The surface we are looking at is a patch of strands and neighbouring loops on a C1q domain-containing protein from Potamilus streckersoni, and the binder covering it is a nanobody of 117 residues. Every structure and outcome here is computed, and none has been confirmed by experiment.

Here is the target, which may be a single domain of the full protein: MCGANPVSFSVYLAHYTTHLGDHQVIKYDGVLTNEGNGYNPITGIFTCPEEGLYLFSFFTATLNEHKTWVELVVDGAGVSHAVSEGVRGGHDDQGGNVAILRIRAGQSVWIAIHGGADAELDSLDGYRHVTFSGVRLSG

And here is the starting nanobody: EVQLVESGGGLVQTGGSLRLSCTASGSTSSLGFMGWYRQVPGTQYELVAGISLTGGTVYEDSVKGRFTISRDNAKNTLYLQMNSLKPEDTGMYYCAGFFIRSGEVSWGQGTQVTVSS

A model of the two together, with the target as the first chain:
């Protein structure tokens, strides 16, 4: 493929996080890839620098009977969901989803807690279970 | 270079209202997402409300329904209408602008909001 402006990110939550409220934006603070600088770890928000068709993937994880639902949000509109629910006895659970979406330049995309209060995310710098990634597939 | 200047903070009683403004000047053509952040002493900065270049909004759950973020791209101005204020809304409020493609961030100097019981 010809050298279009590459846009991609792969980010993860580098710390165990609790007490997240409904609609709270997940701030992925570990950055593996951020081509085009669309993802900002201060906000947890991807702002589209180049319009196109994008693939997004996201995963959530929980421990010890905790249940967390998350939502992929485009400019405030929820478009896809994932859930994880840990079980008694110290077992982890991880769930995720993928969406392919046309995104306009300047639109913002994020992952938020979807329903429930006091949500938990089981992820560490050495155990990167809670992730968010995106890539521009075409113009 | 870009300069962000906040205004509109102050002292208000519980149940009152304030409107914060943030005007960007300088090389503003690449400003994308903008937001209001607050810092309560002893804590990190937290996003109160944000708005994309195309008008998509995000709110901290505790302010949803009480605060309204808006922007006027022609005037390079960001607003936060704060209604039904509570003592827990007290803090230093900062305007932030996030540049498309460069990934640079500009911060204002902050404006103090104090809500008395």
């Amino acid at each position: 493929m010809c050298g279009a402006n590459p846009v991609s990110f792969s980010v993860y939550l580098a710390h165990y996080t609790t007490h997240l409220g409904d609609h709270q934006v997940i701030k992925y603070d570990g950055v593996l890839t951020n081509e085009g600088n669309g993802y900002n770890p201060i906000t947890g928000i991807f702002t589209c620098p180049e319009e196109g068709l994008y693939l997004f993937s996201f995963f959530t994880a929980t421990l010890n009977e905790h249940k967390t639902w998350v939502e992929l949000v485009v400019d405030g509109a929820g478009v896809s969901h994932a859930v994880s629910e840990g079980v008694r006895g110290g077992h982890d659970d991880q769930g995720g989803n993928v969406a392919i979406l046309r995104i306009r330049a300047g639109q913002s995309v994020w992952i938020a807690i979807h329903g429930g209060a006091d949500a938990e995310l089981d992820s560490l710098d050495g155990y990167r279970h809670v992730t968010f990634s995106g890539v521009r597939l075409s113009g | 270079e870009v300069q962000l200047v906040e205004s509109g903070g102050g002292l208000v009683q519980t149940g009152g209202s304030l409107r914060l403004s943030c005007t960007a000047s300088g090389s503003t053509s690449s400003l994308g997402f903008m937001g209001w952040y607050r810092q309560v002493p002893g804590t990190q900065y937290e996003l109160v409300a944000g708005i994309s270049l195309t008008g998509g909004t995000v709110y901290e759950d505790s302010v949803k329904g009480r605060f309204t973020i808006s922007r006027d791209n022609a005037k390079n101005t960001l607003y936060l209408q704060m209604n039904s204020l509570k003592p827990e809304d007290t803090g230093m409020y900062y305007c932030a602008g996030f540049f498309i493609r460069s990934g640079e961030v500009s911060w204002g100097q902050g404006t103090q909001v104090t809500v008395s019981s």

Numbering runs sequentially along each chain, with no antibody scheme. At the outset, the binder's CDR1 rests F33 on target I45. CDR2 hydrogen bonds to target D75 through S52 and T54 and lies against G106, Q107 and W110. CDR3 sets F98 on target N40, I42 and T43, while I100 and R101 reach target P49. Each round tries substitutions in the binder on top of the running best.

## Round 1: V58L

Under V58L, binding to the target is predicted to be better. The valine in CDR2 packs against target W110, and leucine keeps that contact while also reaching target V25. The longer nonpolar side chain seems to bridge these hydrophobic neighbours. Elsewhere, binder D61 loses its contact with target D22. We carry V58L forward.

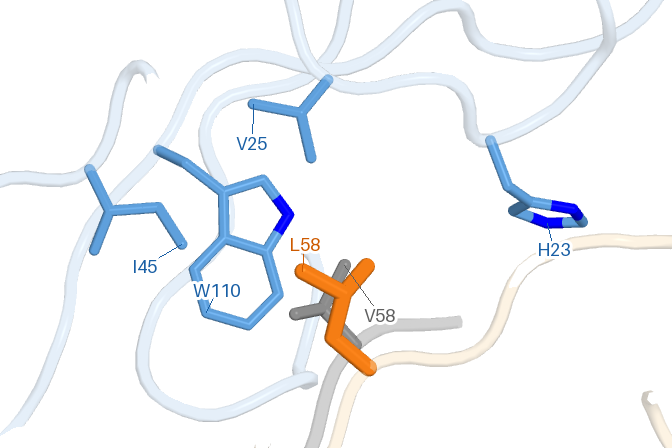
V58L beside target H23, V25, I45 and W110, with the old side chain in gray, the new one in orange and the target's residues in blue. Throughout, dashed lines are the polar contacts of just the one model drawn; the text goes by what most predictions agree on, which may be fewer bonds.

## Round 2: G32T

The predicted change in binding for G32T is a large decrease. This CDR1 glycine has no steady contact with the target, yet with threonine the complex can no longer be modelled with confidence. The contacts offer no explanation, though the loop may need glycine's small size or backbone freedom. G32 stays.

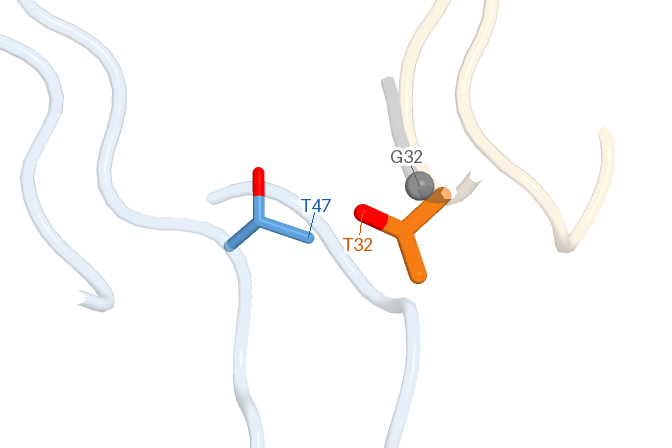
G32T, shown with target T47.

## Round 3: T54H

As long as T54H is included, the binder is expected to fall far behind the running best. The threonine hydrogen bonds to target D75 and nestles against target R104, G106 and Q107. With histidine, no reliable placement emerges. A small side chain bearing a hydroxyl plausibly suits this spot in a way a bulky ring cannot, and we keep T54.

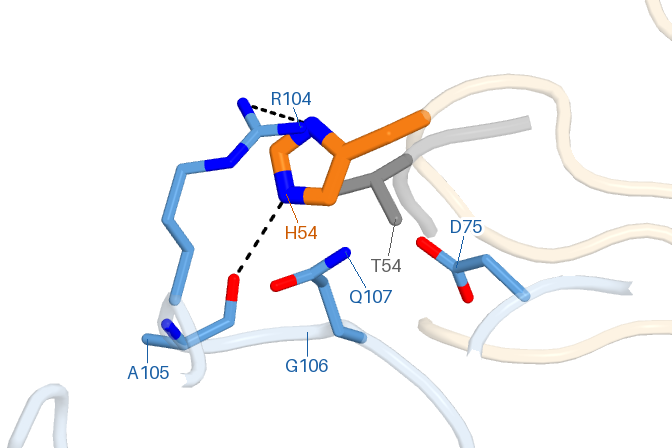
T54H among target D75, R104, A105, G106 and Q107.

## Round 4: R101E

Under R101E, modelled binding is far worse. The CDR3 arginine forms a salt bridge with target E50, packs on target P49 and hydrogen bonds to that proline's backbone, while its own backbone bonds to target N37. Glutamate leaves the binding arrangement uncertain. Bringing a negative charge toward E50 is a likely cause, and the substitution is dropped.

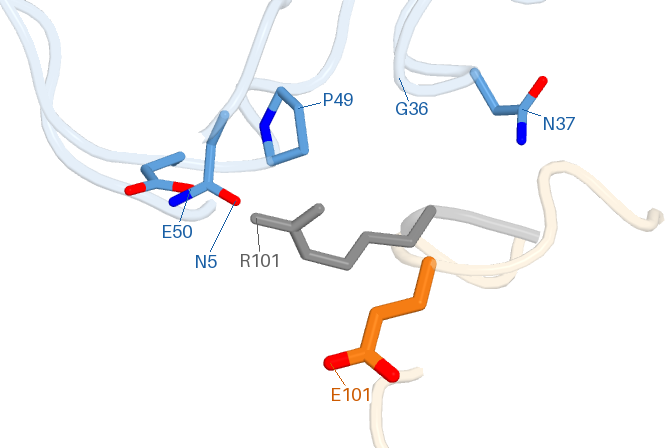
R101E with target N5, G36, N37, P49 and E50.

## Round 5: T57P/R101V

For T57P/R101V, the computed change in binding is a decrease. Binder position 57 only grazes target D75, G76 and W110, whether threonine or proline. Valine at 101 keeps the backbone bond to target N37 but gives up P49 and E50. That loss may matter, but proline could also strain CDR2, so we cannot divide the blame. Neither is kept.

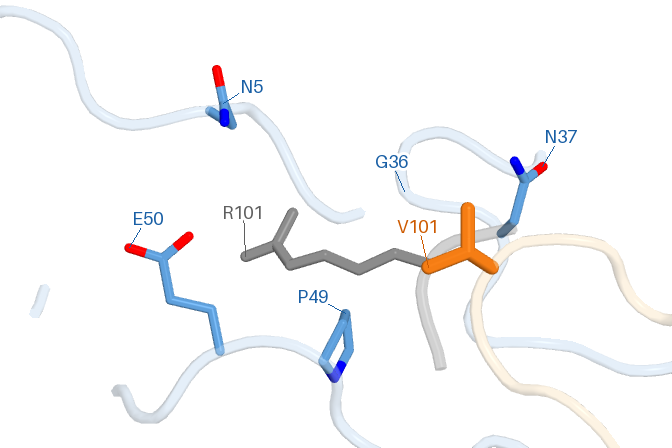
R101V, one of this round's substitutions, with target N5, G36, N37, P49 and E50.

## Round 6: G103A

With G103A included, the binder is predicted to underperform the running best. Glycine and alanine both just brush target N37 and N40, but binder R101 now loses its backbone hydrogen bond to N37. Even a methyl group may be enough to shift this turn of CDR3. We stay with glycine.

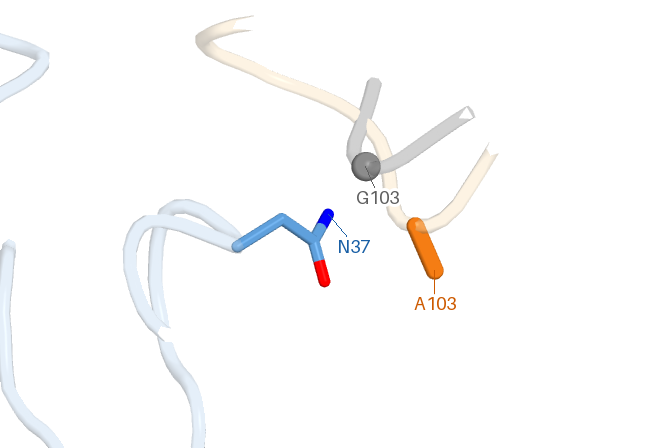
G103A next to target N37.

## Round 7: T54V/G103H

Under T54V/G103H, predicted binding is much worse, and there is no trustworthy complex to inspect. Valine resembles threonine in shape but lacks a hydroxyl to offer target D75. Histidine puts a ring beside target N37 and N40, where even alanine was unfavorable. Either could be responsible, and both are discarded.

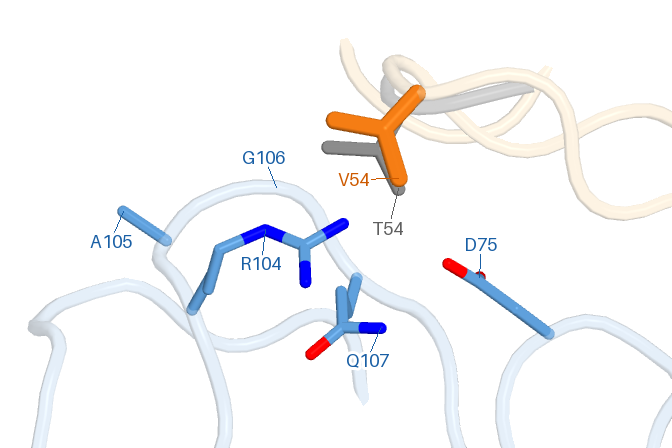
T54V, one of this round's substitutions, among target D75, R104, A105, G106 and Q107.

## Round 8: L58F

The expected change in binding for L58F is a steep drop. Leucine sits against target V25 and W110, whereas the phenylalanine design finds no convincing position on the target. Taken with round 1, this suggests that the site rewards a little more reach than valine has but cannot accommodate a broad, rigid ring. Leucine remains.

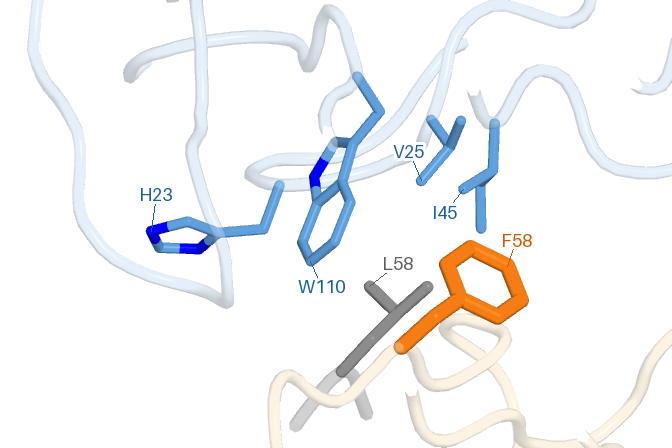
L58F beside target H23, V25, I45 and W110.

## Round 9: L58V/I100G

Carrying L58V/I100G, the binder is predicted to trail the running best by a wide margin. The leucine on target V25 and W110 is shortened, the isoleucine on target P49 is removed, and the modelled complex becomes unreliable. Notice that this is simply the starting design plus I100G. Since the start does form a defined interface with V58, suspicion falls mainly on position 100, whose side chain may anchor or stiffen CDR3. We take neither substitution.

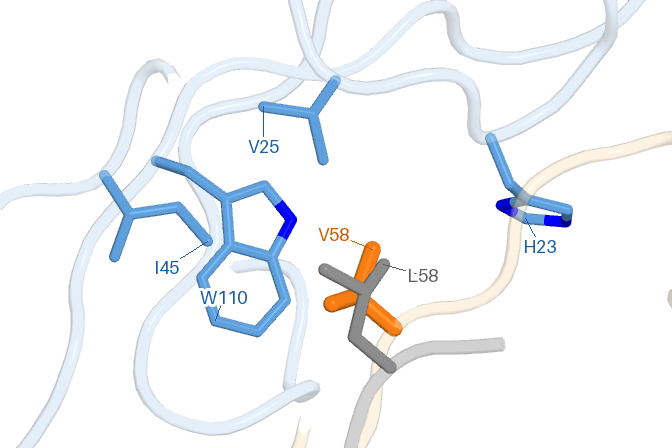
L58V, one of this round's substitutions, beside target H23, V25, I45 and W110.

## Round 10: R101M

Under R101M, binding is computed to be worse. Methionine preserves the backbone bond to target N37 and the packing on target P49, but loses the salt bridge to E50 and the hydrogen bond to P49's backbone. In this version of the loop, a long nonpolar chain apparently cannot stand in for arginine's charged tip. The running best is unchanged.

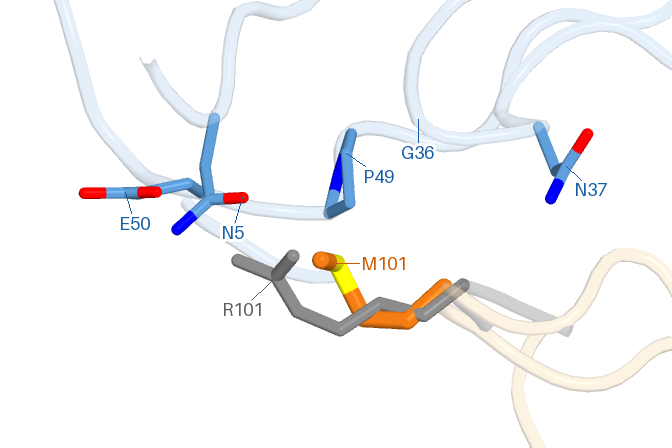
R101M with target N5, G36, N37, P49 and E50.

## Round 11: E104G

For E104G, the predicted change in binding is an increase. The binder's glutamate makes no steady contact, and the glycine only skims target N40, so direct contacts explain little. Perhaps shedding the charge or loosening the backbone lets CDR3 settle more comfortably. E104G joins V58L in the running best.

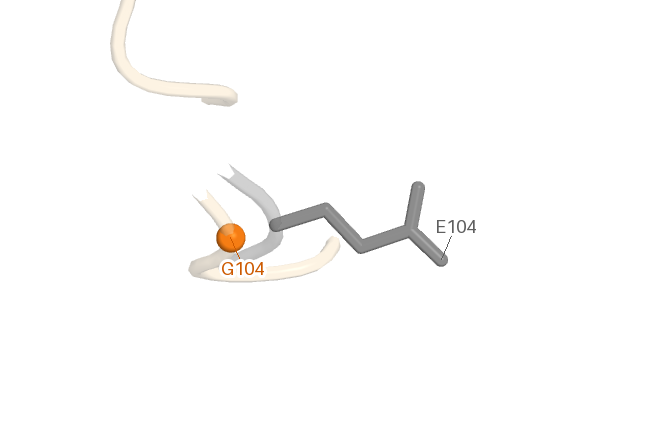
E104G, with no target residue close enough to be drawn.

## Round 12: F33H/F98V

As long as F33H/F98V is included, the binder is expected to do far worse than the running best. Histidine at 33 still packs on target I45 and adds a hydrogen bond to target S108. Valine at 98 merely grazes target N40, where phenylalanine covered N40, I42 and T43. Binder T54 also loses target G106, and binder V105 loses target I42. The new hydrogen bond evidently does not rescue the pair, though we cannot tell which substitution does the damage. Both are set aside.

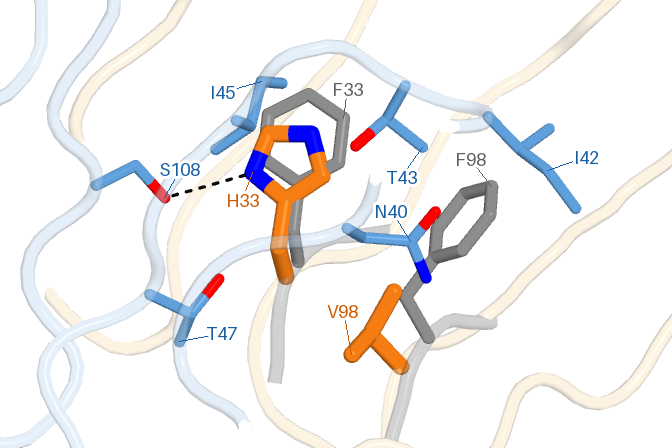
F33H/F98V with target N40, I42, T43, I45, T47 and S108.

## Round 13: F98A/R101G

Under F98A/R101G, modelled binding is better. Alanine gives up the phenylalanine's packing and only lightly touches target N40 and T43. Glycine gives up the arginine's contacts with target P49 but retains the backbone bond to N37. Meanwhile, binder G104 gains a backbone hydrogen bond to target N40.

How does this square with the earlier losses at 101? In the running best with E104G, the arginine already lacks its salt bridge to E50, so there may be less to lose. A slimmer, more flexible CDR3 may also lay its backbone closer to the target. Neither substitution is tested alone, so the credit is shared and both go forward.

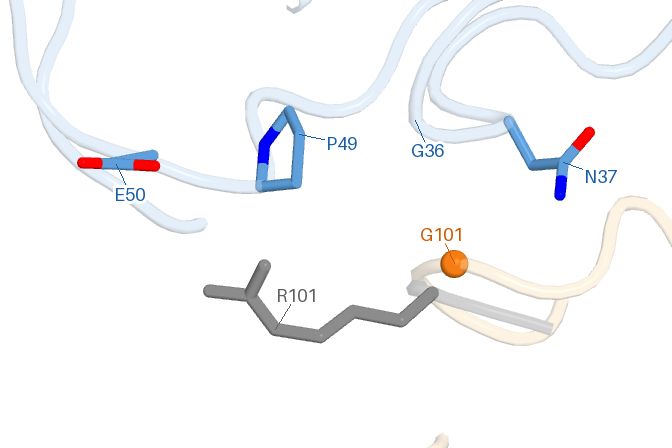
R101G, one of this round's substitutions, with target G36, N37, P49 and E50.

## Round 14: A98M

The computed change in binding for A98M is a decrease. Methionine packs on target N40, T43 and I45, where alanine hardly reaches the surface, and binder F33 gains a contact with target S108. The added contacts do not account for the decline, although extra bulk might hinder the seating of this glycine-rich loop. We keep alanine.

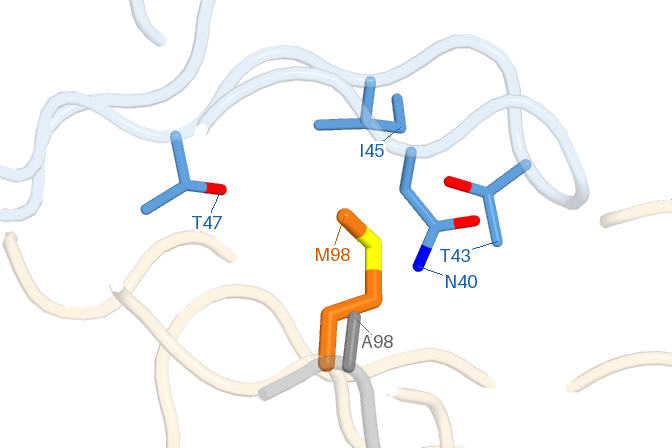
A98M with target N40, T43, I45 and T47.

## Round 15: V105I

With V105I included, the binder is predicted to track the running best closely. Both valine and isoleucine pack on target I42, and the extra carbon finds no new partner. Either branched nonpolar side chain seems to serve, and valine stays.

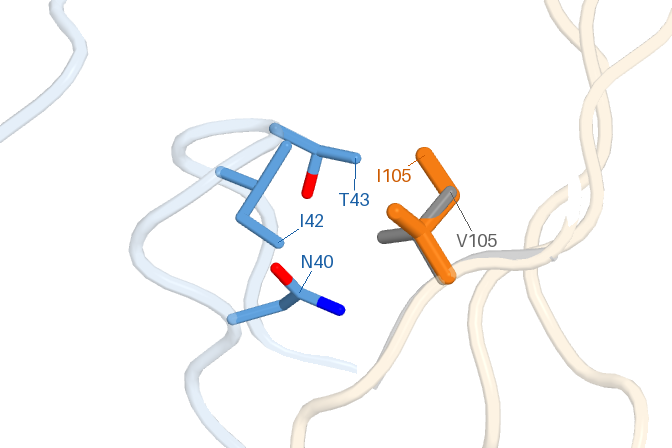
V105I with target N40, I42 and T43.

## The design and its target

The overall best is the design from round 13, carrying V58L/F98A/R101G/E104G. Its predicted binding is far better than the start's, with moderate confidence in the modelled interface.

Here is its sequence: EVQLVESGGGLVQTGGSLRLSCTASGSTSSLGFMGWYRQVPGTQYELVAGISLTGGTLYEDSVKGRFTISRDNAKNTLYLQMNSLKPEDTGMYYCAGAFIGSGGVSWGQGTQVTVSS

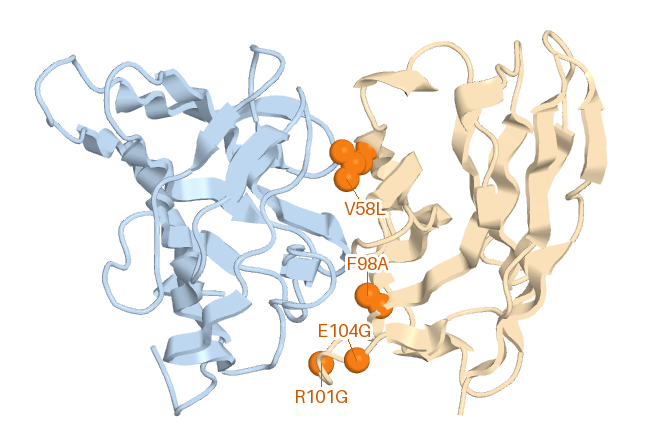
The whole final complex, with the target in pale blue, the binder in pale orange and the side chains that differ from the start as orange spheres.

So what does this target want? Around CDR2, the predictions favor small hydroxyl side chains at binder 52 and 54 to hydrogen bond with target D75, and leucine at 58 to span target V25 and W110. Nonpolar packing continues with binder L53 on target G106, F33 on I45, I100 now on T47, and valine or isoleucine at 105 on I42. In the framework, K64 hydrogen bonds to target H23 and D61 lies close to the like charge of target D22, though neither position is tested.

In CDR3, the predictions favor a lean loop whose backbone hydrogen bonds to target N37 and N40, with glycine at 103 and 104 and with alanine at 98 paired with glycine at 101. They argue against enlarging G32 or G103, placing a ring at 54 or 58, putting a negative charge at 101, lengthening A98 to methionine, and probably stripping the side chain from I100.